# A nanobody against a rhodanese domain, swap by swap

Our starting design is a nanobody that rests all three CDR loops, and some of its framework, against the strands and neighbouring loops of its target. That target is the rhodanese domain of a probable molybdopterin-synthase adenylyltransferase from *Porphyra purpurea*.

Here is the target: NSFKYIILDVRSKEEYEESHLDKAVNLPIKDMKKRYYSDLNLQDKISFIYCSVDSRSIFAYNFLRKQEFKVIRVKGGLSSWTNIIGNEKL

And here is the starting binder: EVQLLESGGGEVQPGGSLRLSCAASGFISNILAMSWYRQAPGKQREWVSVILINGDTFYAESVKGRFTISRDNAKNTLYLQMSSLRAEDTAVYYCTSLKLVNPASGYLKEYWGQGTLVTVKP

Folding the sequences together gives this model.
Amino acid sequence: NSFKYIILDVRSKEEYEESHLDKAVNLPIKDMKKRYYSDLNLQDKISFIYCSVDSRSIFAYNFLRKQEFKVIRVKGGLSSWTNIIGNEKL
Amino acid sequence: EVQLLESGGGEVQPGGSLRLSCAASGFISNILAMSWYRQAPGKQREWVSVILINGDTFYAESVKGRFTISRDNAKNTLYLQMSSLRAEDTAVYYCTSLKLVNPASGYLKEYWGQGTLVTVKP
Repeated sequence: NSFKYIILDVRSKEEYEESHLDKAVNLPIKDMKKRYYSDLNLQDKISFIYCSVDSRSIFAYNFLRKQEFKVIRVKGGLSSWTNIIGNEKL
Repeated sequence: EVQLLESGGGEVQPGGSLRLSCAASGFISNILAMSWYRQAPGKQREWVSVILINGDTFYAESVKGRFTISRDNAKNTLYLQMSSLRAEDTAVYYCTSLKLVNPASGYLKEYWGQGTLVTVKP
């Protein structure tokens, strides 16, 4: 009944363990390619995707979007959260 | 603080149309998603539709093909165009927004309007 979201850190486990956004769940690209995310119930949530640089988050966004998940990509990684609002103004 | 004010509710015949509006004001930067929810008398609140900051839209199965969510960024206003209305669409409709409040922690906060009543006559 309530609005649900998840923050996906698509960096490696080692990167995630060093530091990450407080509520982020780690889903490294290698696990995403193997579809090791069924327990996350992504169909029921809006997924916010970030990494250190754009390349992994771009792959993750396209990968999940093709499966009709609700996804938003955070541009520029952790240091650029203020750029999360990509091409659209609110 | 984000303030959300819904309008456009009222009475309509079955098969009719209504357009709901939700004006957003206050600190509206970093709103990542806006949604409509509804609550019929005696029932649990249910999600109706969402528009994401990138423009993607999604709908509950019960309203697909009949409702259209849209946003006018210049007016900071969310819309729900409802058509082919049925008795089961009678409910109070709520506008919500999901705002990124603290980028360093990823803290997201959900804001709610007061709701607007839609009544589809039997």

The binder's Leu32, Leu52, Leu98 and Leu108 cover a hydrophobic face formed by target Tyr5, Ile46, Phe48 and Ile72. To one side, CDR3 meets target Trp81. At a polar edge, binder Asn54 hydrogen-bonds to target Tyr61, and binder Asp56 forms a salt bridge with target Arg65.

All structures and outcomes here are predictions, and experiments might show something different. We compare each variant with its parent, the best design so far.

## The hydrophobic face and its rim

We begin in the binder's CDR3 with Gly106 to Phe, which scores level with the parent. Glycine only grazes the target, whereas the ring reaches target Leu21, Leu78, Trp81 and Ile85. But the binder shifts and loses packing elsewhere on target Trp81 and Ile84, which may cancel the gain.

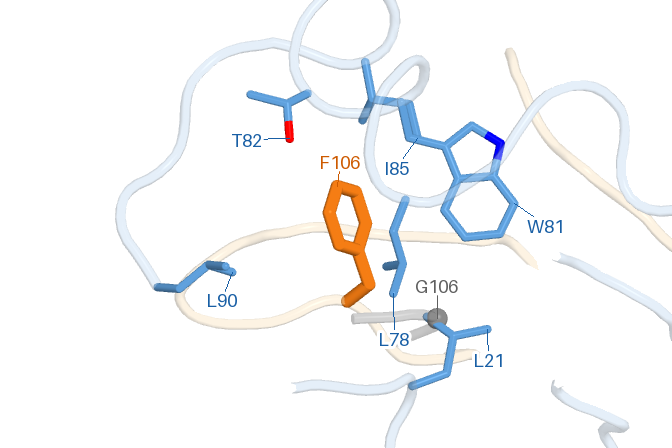
Gly106 to Phe near target Leu21, Trp81 and Ile85, with the old binder laid onto the new pose, the old side chain gray, the new one orange and target residues blue. Each close-up shows one of several predicted models, with close polar atoms joined by dashes; the text follows the consensus of the predictions, so the two can differ.

In CDR2, Leu52 to Val leaves predicted affinity about the same. Valine keeps leucine's contacts with target Ile46 and Ile72 and adds Phe48, so a smaller hydrophobic side chain seems sufficient.

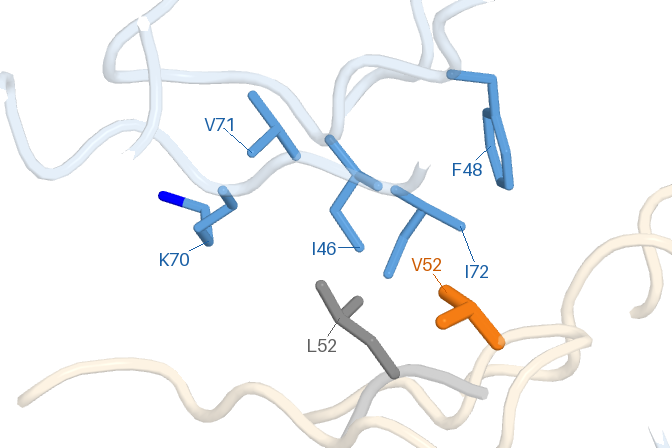
Leu52 to Val beside target Ile46, Phe48 and Ile72.

Now take Ser29 to Gly, Leu32 to Ile and Leu100 to Phe together: the result is a draw. Position 29 has no lasting contact either way. Ile32 stays on target Phe48, and Phe100 keeps target Trp81 while trading Ile84 for Ile7 and Leu21. The binder moves, however, and its Leu98 and Leu108 leave target Phe48, so packing appears merely redistributed.

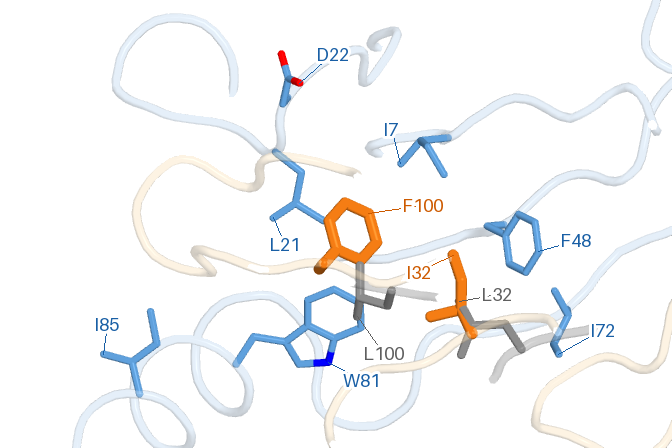
Leu100 to Phe and Leu32 to Ile among target Ile7, Leu21, Phe48 and Trp81.

Glu110 to Asp makes little difference to the modelled interface. Glutamate just brushes target Phe3, while the shorter acid settles against Ser2 and Phe3. Contacts at this end of the target chain may be worth little.

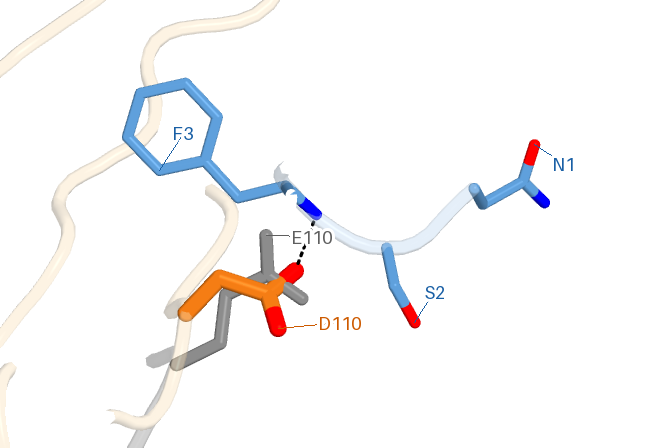
Glu110 to Asp beside target Asn1, Ser2 and Phe3.

With Leu52 to Arg, Ile53 to Val and Leu98 to Ile, the modelled interface deteriorates sharply. The original residues cover target Ile46, Phe48 and Ile72, among others, and the variant cannot be placed reliably. A charge at position 52, facing two isoleucines, is a plausible cause, though this variant cannot separate the swaps.

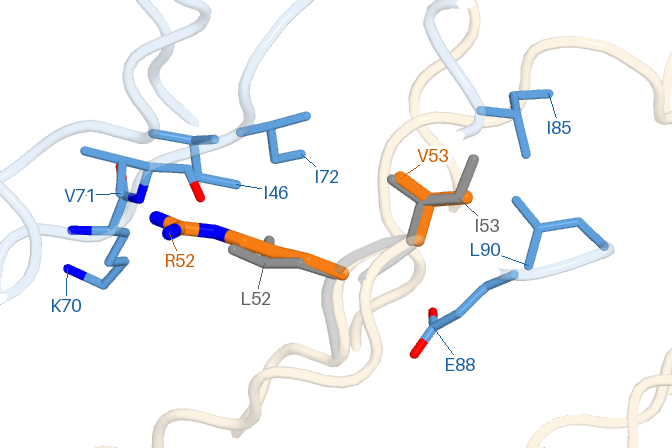
Leu52 to Arg and Ile53 to Val, laid onto the parent's pose near target Ile46, Ile72 and Leu90.

## The flanks of the site

Combining Asp56 to Leu, Ala104 to Val and Ser105 to Asp is expected to leave affinity much as it is. Leu56 lies against target Arg65 in place of the salt bridge, Val104 stays peripheral, and position 105 loses its backbone hydrogen bond with target Asp22. A new hydrogen bond from binder Asn54 to the backbone of target Val71 may compensate.

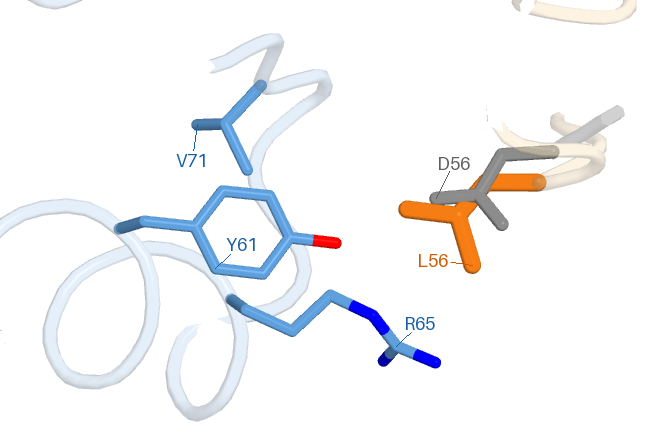
Asp56 to Leu near target Tyr61, Arg65 and Val71.

Leu100 to Glu scores far below the parent. Leucine rests on target Trp81 and Ile84, and with glutamate no convincing binding mode emerges. Since phenylalanine is tolerated here in combination, the likely problem is a charge against a nonpolar patch.

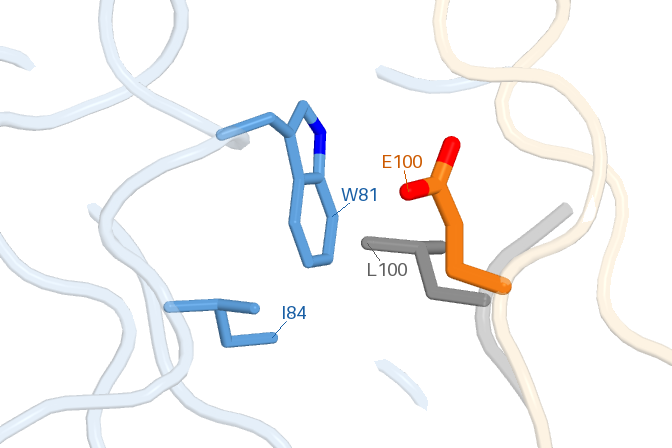
Leu100 to Glu, laid onto the parent's pose beside target Trp81 and Ile84.

At the base of CDR3, Thr96 to Tyr is expected to enhance affinity. Threonine has no consistent partner, but tyrosine reaches target Lys4, and binder Tyr37 now joins it there. An aromatic ring can lie along a lysine's hydrocarbon stem, which may explain the benefit. This variant replaces the starting design as our parent.

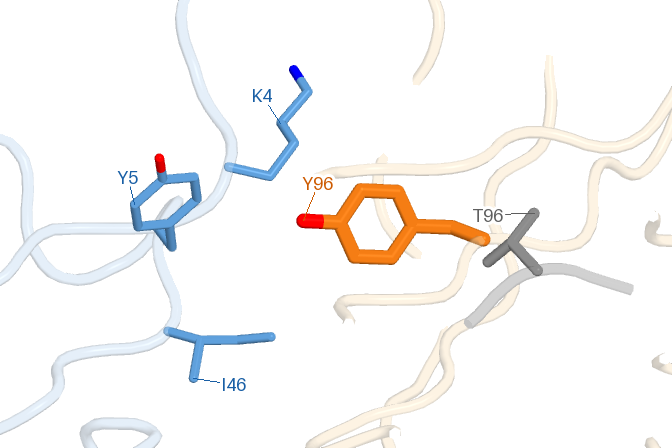
Thr96 to Tyr near target Lys4, Tyr5 and Ile46.

Ile53 to Val, on its own, scores about even with this new parent. Valine loses isoleucine's contact with target Glu88 but keeps both the packing and the backbone hydrogen bond with target Leu90. The extra carbon seems dispensable, though the parent keeps isoleucine.

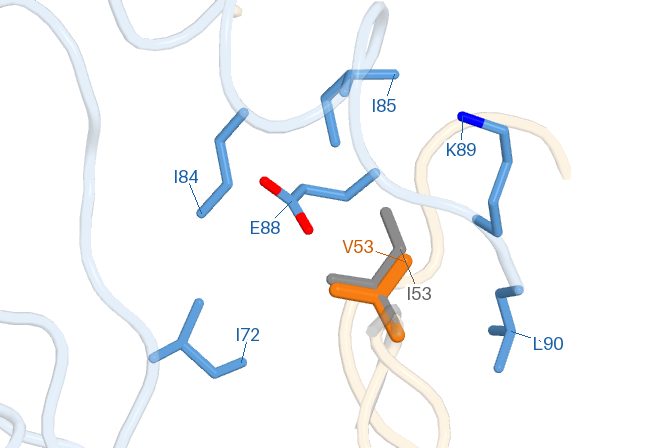
Ile53 to Val beside target Ile72, Glu88 and Leu90.

Swapping Asp56 to Gln is expected to reduce affinity greatly. In this parent, aspartate both pairs with target Arg65 and hydrogen-bonds to target Tyr61, and the variant has no dependable pose. It is tempting to blame the lost charge, but remember that leucine is tolerated here, alongside other swaps in the earlier parent. The salt bridge alone cannot explain both results.

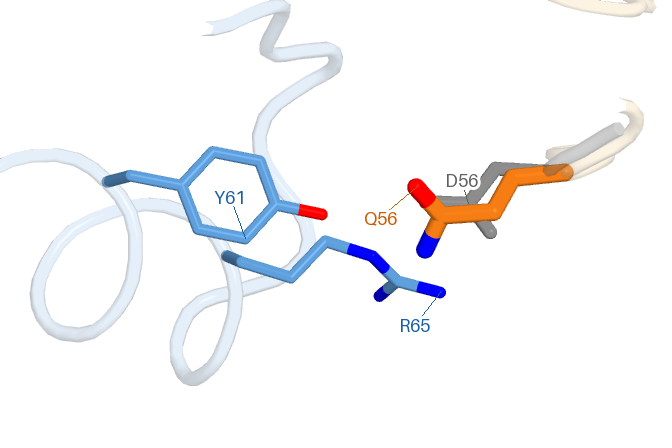
Asp56 to Gln, laid onto the parent's pose near target Tyr61 and Arg65.

Over in CDR1, Asn30 to Ser is roughly neutral. Asparagine leans on target Ile85 and serine hardly reaches it, suggesting that this contact matters little. We stay with the parent.

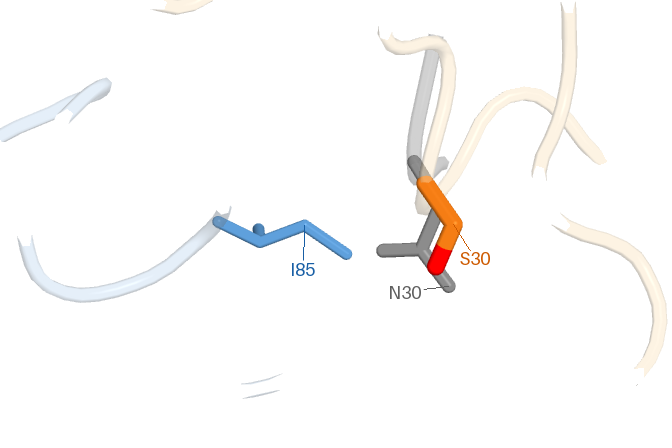
Asn30 to Ser next to target Ile85.

## Around the target's Phe48 and Ile72

When we combine Gly55 to Tyr, Gly106 to Phe and Tyr107 to Val, the modelled interface improves. Neither Tyr55 nor Val107 holds a stable contact. Position 106 goes from skimming target Trp81 to nestling among target Ile7, Leu21, Phe48, Val74 and Ile85. That looks like the source of the gain, yet the same swap alone is neutral in the starting design, so the credit belongs to the combination in this parent. We carry all three forward.

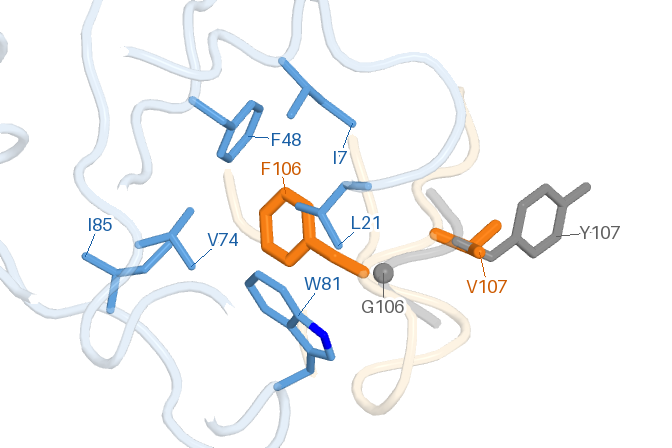
Gly106 to Phe and Tyr107 to Val, with target Ile7, Leu21, Phe48 and Val74.

Nearby, Leu108 to Arg brings a steep fall in predicted affinity. Leucine sits against target Tyr5, Ile7 and Phe48, and with arginine the binder's placement becomes uncertain. This hydrophobic cluster probably offers nothing to repay stripping water from a charged group.

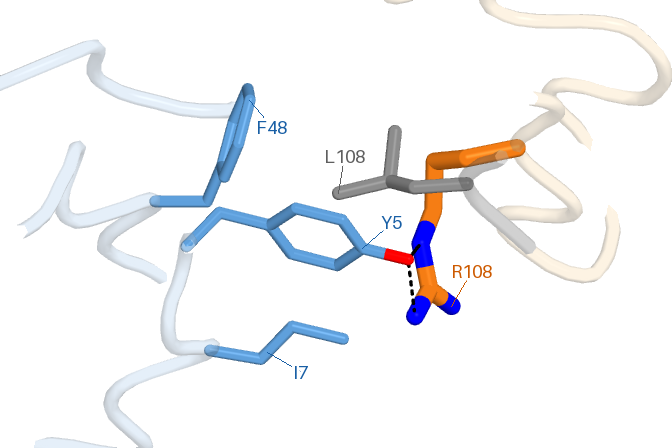
Leu108 to Arg, laid onto the parent's pose against target Tyr5, Ile7 and Phe48.

Back in CDR1, Leu32 to Gln scores above the parent. Both side chains touch target Phe48, and binder Leu98 gains a contact with target Ile46. That small adjustment does not clearly explain the result. Gln32 joins the parent.

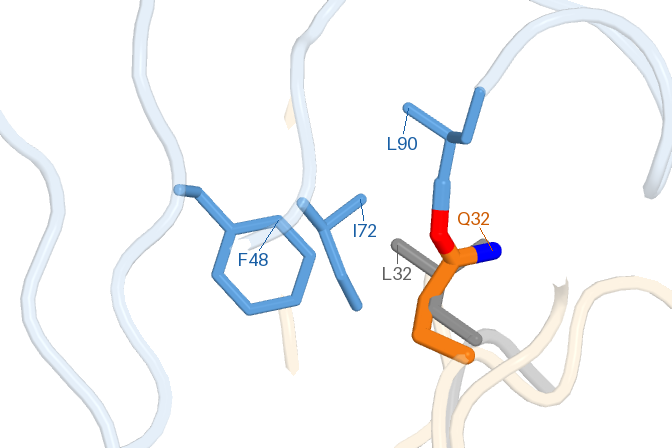
Leu32 to Gln near target Phe48, Ile72 and Leu90.

With Leu52 to Asp, the modelled interface deteriorates severely. Aspartate still meets target Ile72, but the binder shifts. Its Asp56 loses the salt bridge to target Arg65, and its Leu108 leaves target Ile7. A new salt bridge between binder Lys64 and target Glu68 evidently does not make up for this. Taken with the arginine and valine variants, the result suggests that position 52 should stay nonpolar.

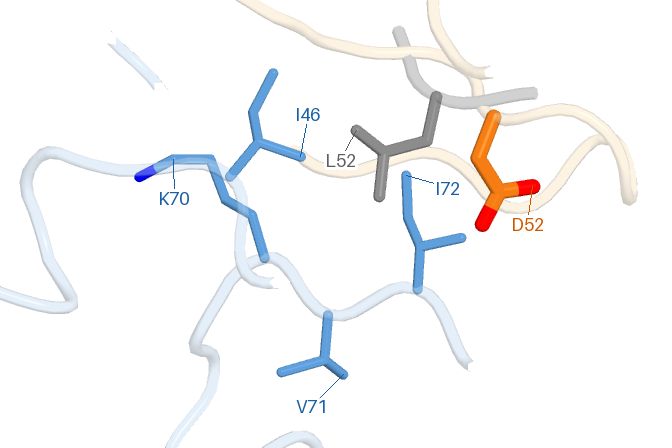
Leu52 to Asp beside target Ile46, Lys70 and Ile72.

Phe106 to Tyr is expected to reduce affinity. The ring keeps target Leu21, Phe48, Val74 and Trp81 but loses Ile7. The added hydroxyl probably fits poorly in such greasy surroundings, and phenylalanine stays.

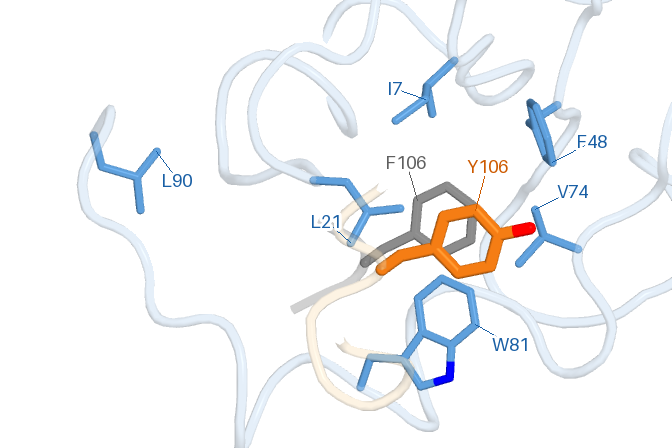
Phe106 to Tyr among target Ile7, Leu21, Phe48, Val74 and Trp81.

## The CDR1 side

Asn30 to Tyr scores on a par with the parent. Asparagine now only skirts target Ile85 and Gly86, while tyrosine extends to Asn87. As with serine, the interface seems indifferent to this position, and the swap is not kept.

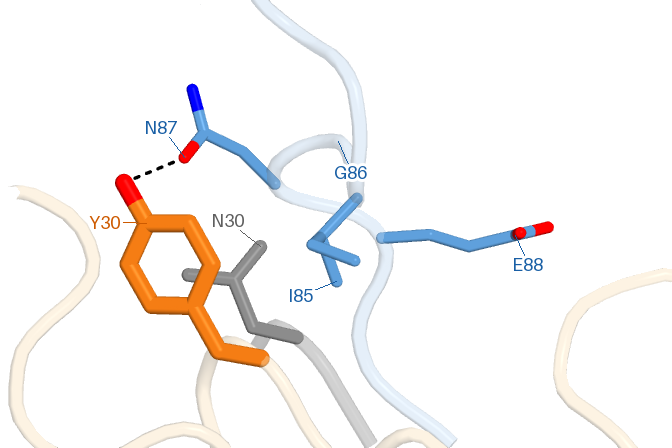
Asn30 to Tyr near target Ile85, Gly86 and Asn87.

Two residues along, Gln32 to Arg scores below the parent. Contact with target Phe48 persists, and binder Pro103 even gains a backbone hydrogen bond to target Trp81, so the contacts do not account for the loss. Perhaps this spot accepts a neutral amide more readily than a bulkier, charged group.

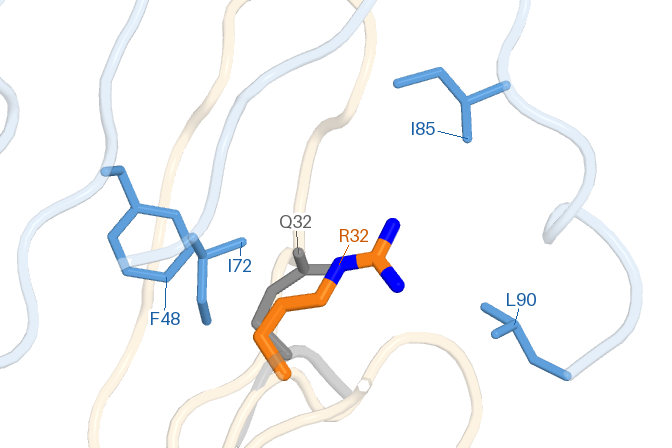
Gln32 to Arg near target Phe48, Ile72 and Ile85.

## The whole interface

The best design carries Leu32 to Gln, Gly55 to Tyr, Thr96 to Tyr, Gly106 to Phe and Tyr107 to Val. It scores far above the start, and its interface is predicted with confidence.

Here is its sequence: EVQLLESGGGEVQPGGSLRLSCAASGFISNIQAMSWYRQAPGKQREWVSVILINYDTFYAESVKGRFTISRDNAKNTLYLQMSSLRAEDTAVYYCYSLKLVNPASFVLKEYWGQGTLVTVKP

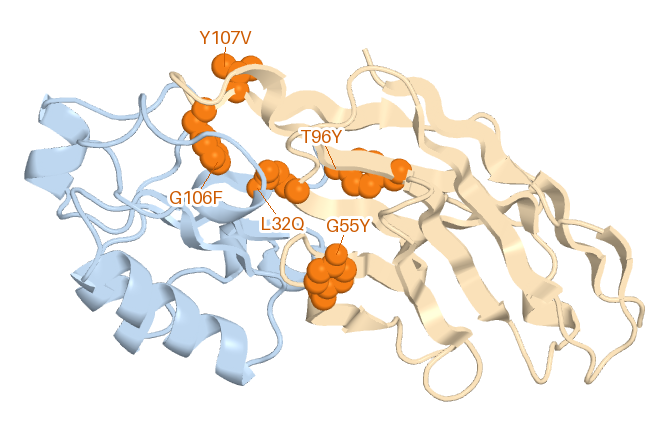
The final complex, with the target pale blue, the binder pale orange and the side chains that differ from the start as orange spheres.

So what does this target want? The predictions favor hydrophobic cover for its strands: binder Leu98 and Leu108 around target Tyr5 and Phe48, and leucine or valine at position 52 against target Ile72. In the final setting, they prefer phenylalanine to tyrosine at binder position 106, among target Ile7, Leu21, Phe48, Val74 and Trp81.

Around that core, they favor binder Tyr96 against target Lys4, and a neutral Gln32 beside target Phe48. At the polar edge, binder Asn54 and Asp56 hold target Tyr61 and Arg65, and keeping the aspartate is the safer choice. Binder position 30 leaves room for variation.

Above all, the predictions argue against putting charge on the hydrophobic surface. Every variant with a charged residue at binder position 52, 100 or 108 scores far below its parent.